The target was a carrier domain-containing protein from Gammaproteobacteria, possibly a single domain of it: MDSVDAVRDFIKSLLELKGESSDVSDTEPLLPAGLIDSMDVVQTVLFLEENFGVDFSVRPFTPDDFESIESISRLASLEQWRI

The starting binder was a nanobody, numbered here sequentially along its chain: QVQLVESGGGPVEAGGSLRLSCAASGRTFGQRVRAWFRQAPGKEREFLSVLYVKVGLTSIADSVKGRFTMSRDPAKITVYLQMNGLKPEDTAVYYCAATNAAVLYRGELAGSMDDWGQGTQVTVSS

A model of the two together, with the target as the first chain:
């Protein structure tokens, strides 16, 4: 799906810019394993709003949503709330 | 018309605390990212913290984690930097900044900012 591919590319780019390995699977733990940090979460939230039109003022999220590429991609899949 | 105004700086003894404020108006009132930086004499401007105003999500630089926290008022007009356990090496001019940018580059955070305040001096005596 376009959202998973876009999120995967974005997360891999974040890791590469930090000088980390970008060899991650879609289900590999990110925030719980410390592969991404709080600054990466801020950047990911901005990415999702800009590229998928997600409005986090009306769609809350939790740390669990940033567990993996797959989890983050579910935040991007907002067909009912498309603006 | 840049309308970011810092306040709350001044002299403080080592081990003390200060709370800096940054009020926004005009164009910067609606910008979704606020940040704090500092610059000591002869040094590069240093990133301290960032806040996504809409939801209050923050990140704090490792160099001050555990001592500094960033927050906002409920009206989302003013952001704060709470500084505890201050040390002489925290002496610097502290700046707030804002941007509506969709992408923040970790290595170039200052370059991502659209607006800057005039700065407020913090001086920590030993």

The site on the target centered on a helical stretch from S38 to E50, where hydrophobic M39, V42, V45 and L46 lay between acidic D40 at one end and E49 and E50 at the other. Beside it were helical residues F10, L14, L17 and K18, and a loop bearing D55, F56, S57 and F61. All structures were computed, and every effect described reflects a model's assessment of the interface rather than an experiment. Each candidate was made from, and compared with, the best design so far, called the working design.

The first candidate combined L104S and R106E in CDR3 and was predicted to impair binding. Binder L104 had rested against target M39 and L46, while R106 had formed salt bridges with target D37 and D40. The model could not place this candidate reliably. Lost hydrophobic contact and an acid facing acids were both plausible causes.

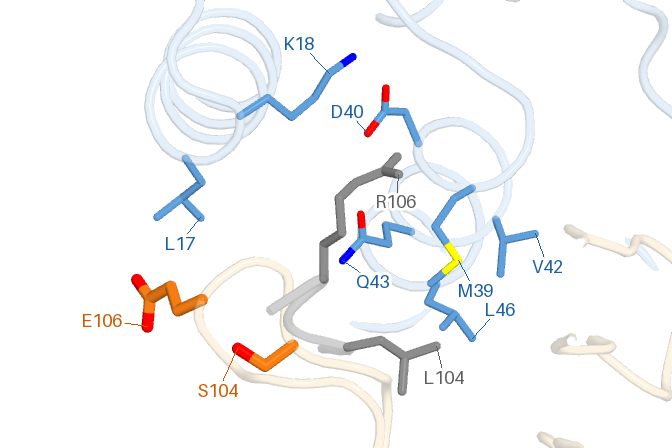
R106E and L104S laid onto the earlier pose near target M39, D40 and L46, with old side chains gray, new ones orange and target residues blue. The close-ups each come from a single predicted structure, whose polar contacts are dashed; a bond that most other predictions lack is treated as absent in the text.

L104K alone was also predicted to impair binding. The lysine kept the backbone hydrogen bond to target Q43 but gave up leucine's contacts with M39 and L46, and binder R32 lost its salt bridge to target E49. This greasy patch probably suited a hydrophobic side chain better than a charged one.

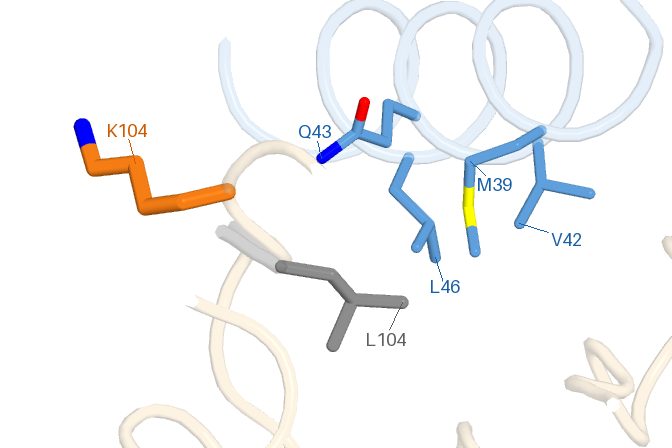
L104K beside target M39, Q43 and L46.

Pairing Y52N with S59G in CDR2 was predicted to impair binding severely. Binder Y52 had covered target V45 and L46 and hydrogen-bonded to E49, while S59 had hydrogen-bonded to target S38 and the backbone of M39. Both replacements were smaller, but no dependable pose emerged to show which mattered.

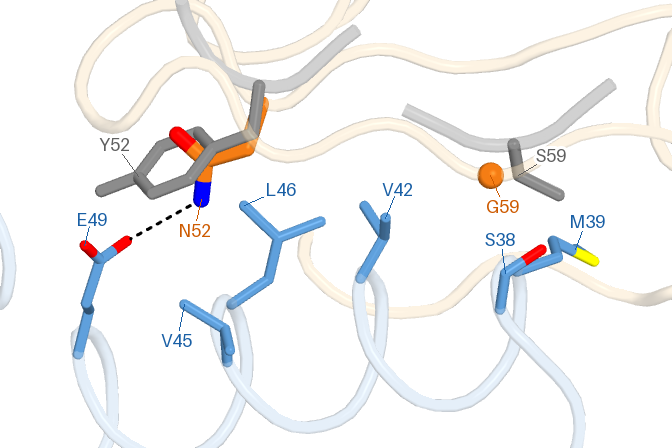
Y52N and S59G with target S38, M39, V45, L46 and E49.

With S59M in CDR2 and L109V in CDR3, predicted binding was again greatly impaired, and the pose was uncertain. Both original residues had touched target M39. Methionine may have been too bulky for the serine's place, or valine too short to stand in for leucine.

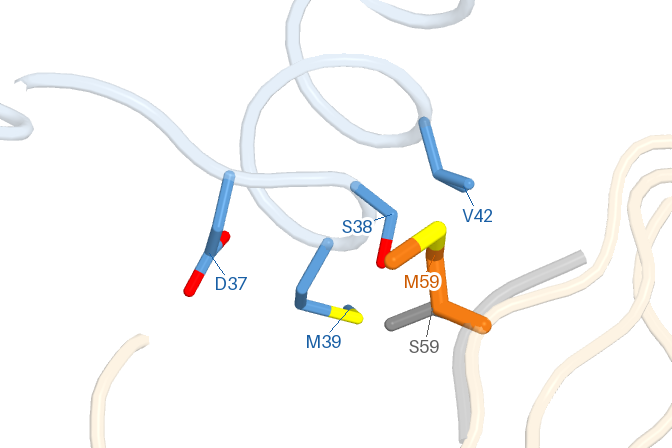
S59M laid onto the earlier pose, near target D37, S38, M39 and V42.

S59G by itself left predicted binding essentially unchanged and was not kept. Glycine only grazed the target, but the backbone of binder I60 gained a hydrogen bond to target S38, and binder V50 met target V42, perhaps compensating. The serine thus appeared dispensable, which pointed to Y52N as the likelier problem in the earlier pair.

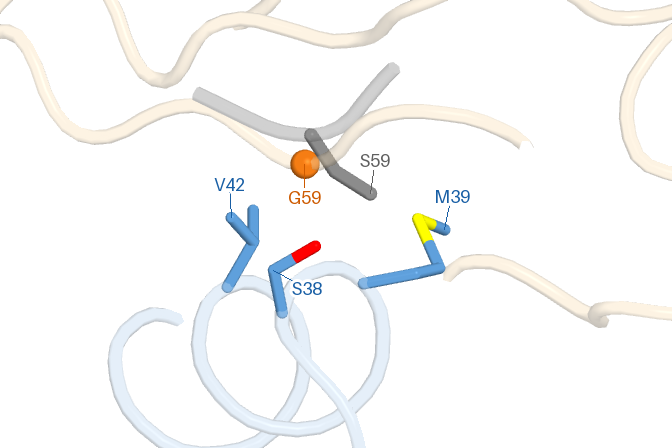
S59G next to target S38, M39 and V42.

R106Y, in CDR3, was predicted to improve binding and became the working design. Arginine had paired with target D37 and D40, but it had also sat near the like charge of target K18. Tyrosine lay against L14, K18, M39, D40 and Q43 and hydrogen-bonded to the side chain and backbone of D40. Broader packing and relief from repulsion apparently outweighed the lost salt bridges.

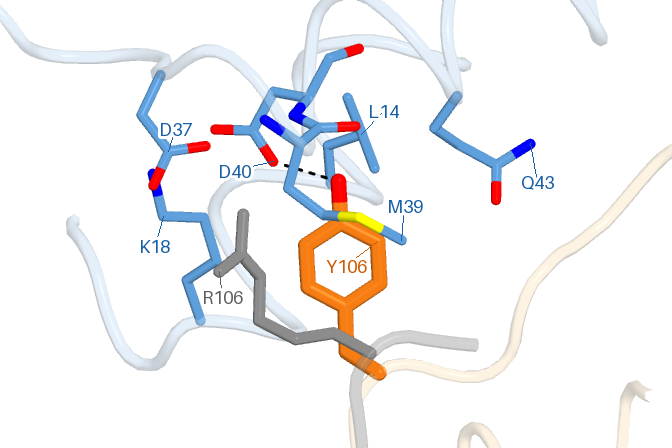
R106Y among target L14, K18, D37, M39, D40 and Q43.

The CDR1 change V33T was predicted to improve binding too, and was carried forward. Threonine resembles valine in shape, with a hydroxyl in place of one methyl. Both touched target L46, so the contacts did not explain the gain.

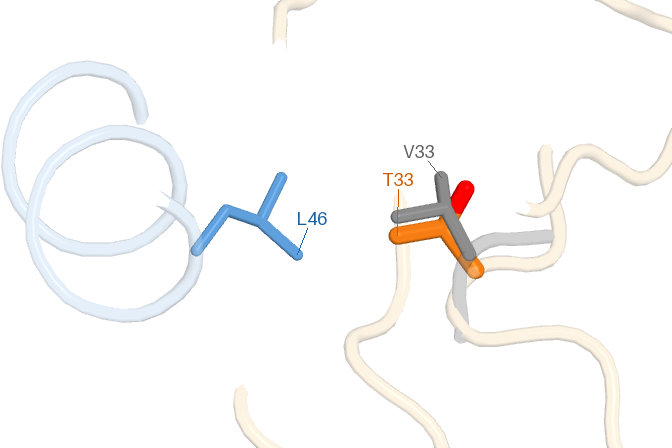
V33T beside target L46.

Y52F was predicted to impair binding sharply. The CDR2 ring still lay on target V45, L46 and E49, and even reached F56, but without a hydroxyl it lost its hydrogen bond to E49. Binder Y106 also packed less against target D40. Since the ring's own packing survived, the missing hydrogen bond was the likeliest cause.

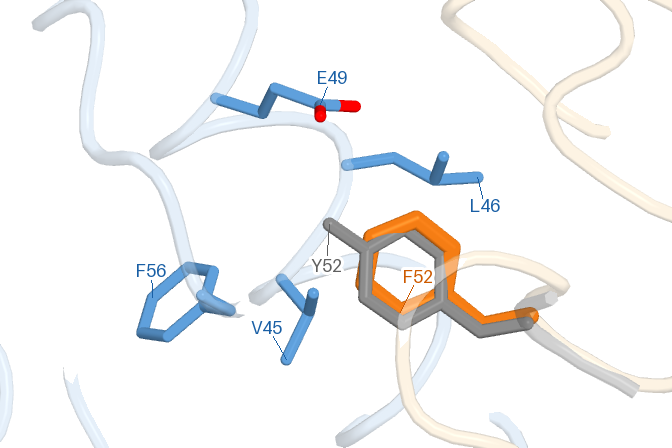
Y52F with target V45, L46, E49 and F56.

A candidate carrying L57G in CDR2 and V103H in CDR3 was predicted to impair binding heavily. Binder L57 had nestled against target V41, V42 and F61, whereas glycine hardly reached the surface. Histidine at 103, like valine, only brushed target Q43, and neighboring binder L104 lost contact with target M39. Removing the leucine was a plausible cause, although that change was never tested alone.

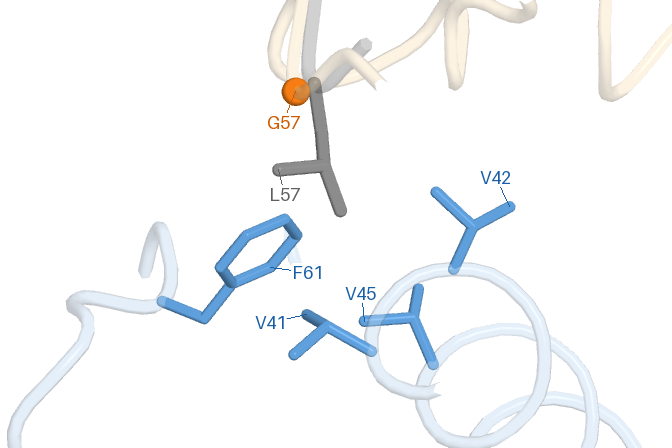
L57G near target V41, V42, V45 and F61.

V50F and K54N, both in CDR2, brought a large predicted impairment of binding. Binder V50 had sat against target M39 and V42, and K54 had made salt bridges with target E49 and D55. The candidate had no trustworthy pose, so crowding by phenylalanine and loss of the positive charge both remained possible explanations.

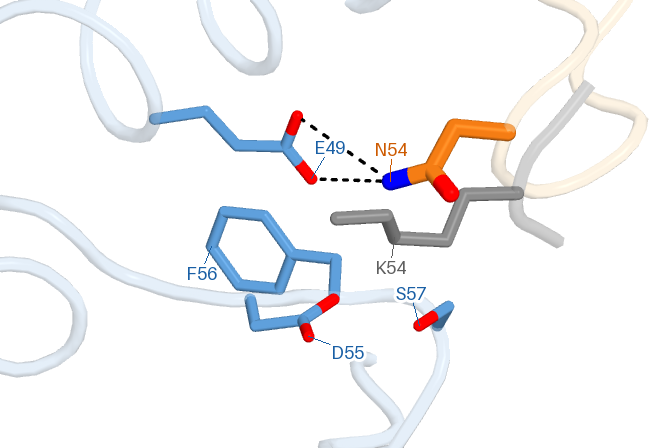
K54N with target E49, D55, F56 and S57.

Together, V55S in CDR2 and A102S in CDR3 were predicted to improve binding, and both entered the working design. Binder S55 kept valine's contact with target F61 but not with F56. S102 behaved like alanine, touching target E50 and hydrogen-bonding through its backbone to Q43. Nearby, binder Y52, K54 and L57 gained packing on target F56, E49 and V45, respectively. CDR2 may have settled more closely, but neither change could be credited separately.

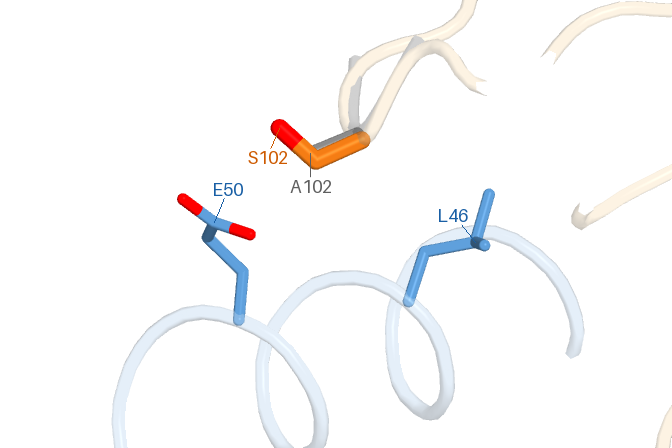
A102S beside target L46 and E50.

V53W made no appreciable difference to predicted binding and was set aside. Neither side chain at this CDR2 position held a consistent contact with the target, so the added bulk probably had nothing to pack against.

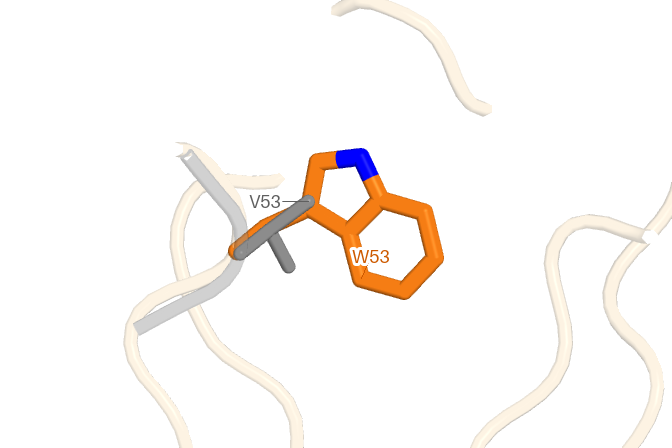
V53W, with no target residue close enough to be drawn.

The combination of T58D in CDR2 and S102I in CDR3 was predicted to impair binding. Aspartate, like threonine, only skimmed the target near S38. Isoleucine still touched target E50 but lost the backbone hydrogen bond to Q43, and binder V50 lost contact with target V42. The branched side chain may have shifted CDR3, though an extra acid near this acidic target could also have contributed.

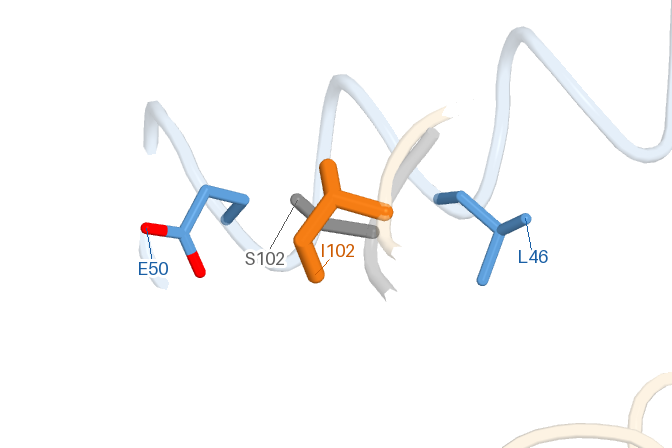
S102I next to target L46 and E50.

For R32P in CDR1, the model predicted strongly impaired binding. Arginine had lain on target L46 and formed a salt bridge with E50. Proline made no lasting contact, and adjacent binder T33 also lost its contact with target L46. Proline removes the charge and restricts the backbone, so it probably disturbed the loop as well as the salt bridge.

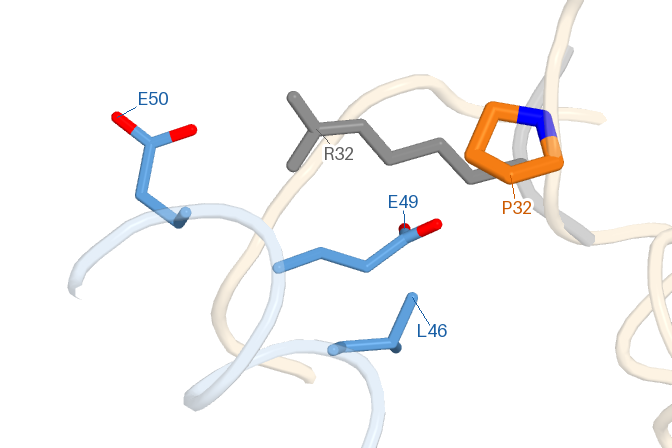
R32P near target L46, E49 and E50.

Y52H in CDR2, made with V103F in CDR3, was predicted to improve binding, and the pair was adopted. Histidine preserved tyrosine's packing on target V45, L46, E49 and F56, along with the hydrogen bond to E49. That suggested a need for a ring that can donate a hydrogen bond, since phenylalanine had offered only the ring and asparagine only the donor. Binder F103 reached target F10, L14, L17 and Q43, where valine had merely brushed Q43. This new hydrophobic contact was an appealing explanation, but the two changes were not separated.

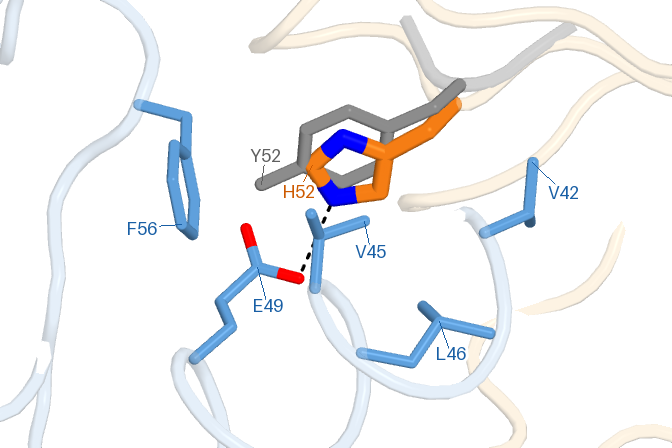
Y52H with target V42, V45, L46, E49 and F56.

Predicted binding stayed about level with T58A, which was not retained. Both threonine and alanine at this CDR2 position made only glancing contact with target S38 and V42, consistent with a minor role.

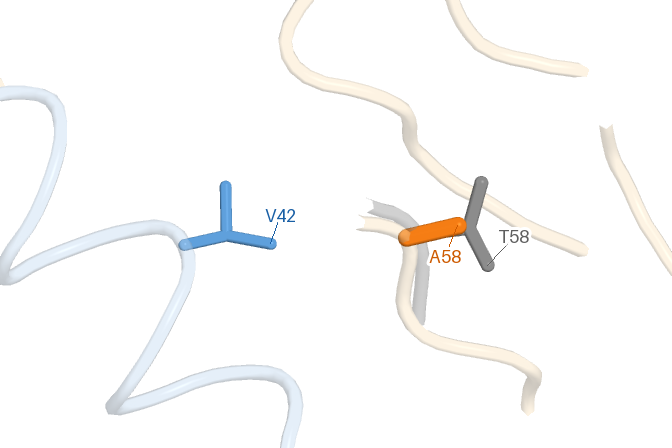
T58A beside target V42.

The best design overall carried V33T, Y52H, V55S, A102S, V103F and R106Y. It had a confidently modeled interface and was predicted to bind far better than the starting nanobody: QVQLVESGGGPVEAGGSLRLSCAASGRTFGQRTRAWFRQAPGKEREFLSVLHVKSGLTSIADSVKGRFTMSRDPAKITVYLQMNGLKPEDTAVYYCAATNASFLYYGELAGSMDDWGQGTQVTVSS

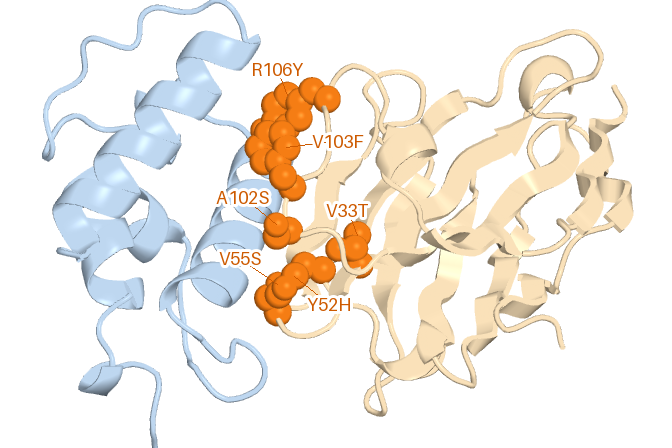
The final complex, with the target pale blue, the binder pale orange and side chains that differ from the start as orange spheres.

The predictions favored a binder that covered the target's hydrophobic surface while meeting its acidic edges with hydrogen bonds and positive charges. In CDR3, that meant leucine at 104 over target M39 and L46, and tyrosine at 106, which could pack beside target K18 and hydrogen-bond to D40. With less certainty, it meant phenylalanine at 103 against target F10, L14 and L17, and a small residue at 102. Binder position 52 called for a hydrogen-bond-donating ring, tyrosine or histidine, facing target E49, and position 32 for arginine facing target E50. Threonine was preferred to valine at binder position 33, for no evident reason. Paired changes also supported keeping binder V50, K54 and L57, and accommodating serine at 55.

The predictions argued against lysine at binder position 104, phenylalanine at 52 and proline at 32. Glutamate at 106, isoleucine at 102, phenylalanine at 50 and methionine at 59 were suspect, though each was tested only with another change. Tryptophan at 53, alanine at 58 and glycine at 59 were tolerated but offered no predicted gain.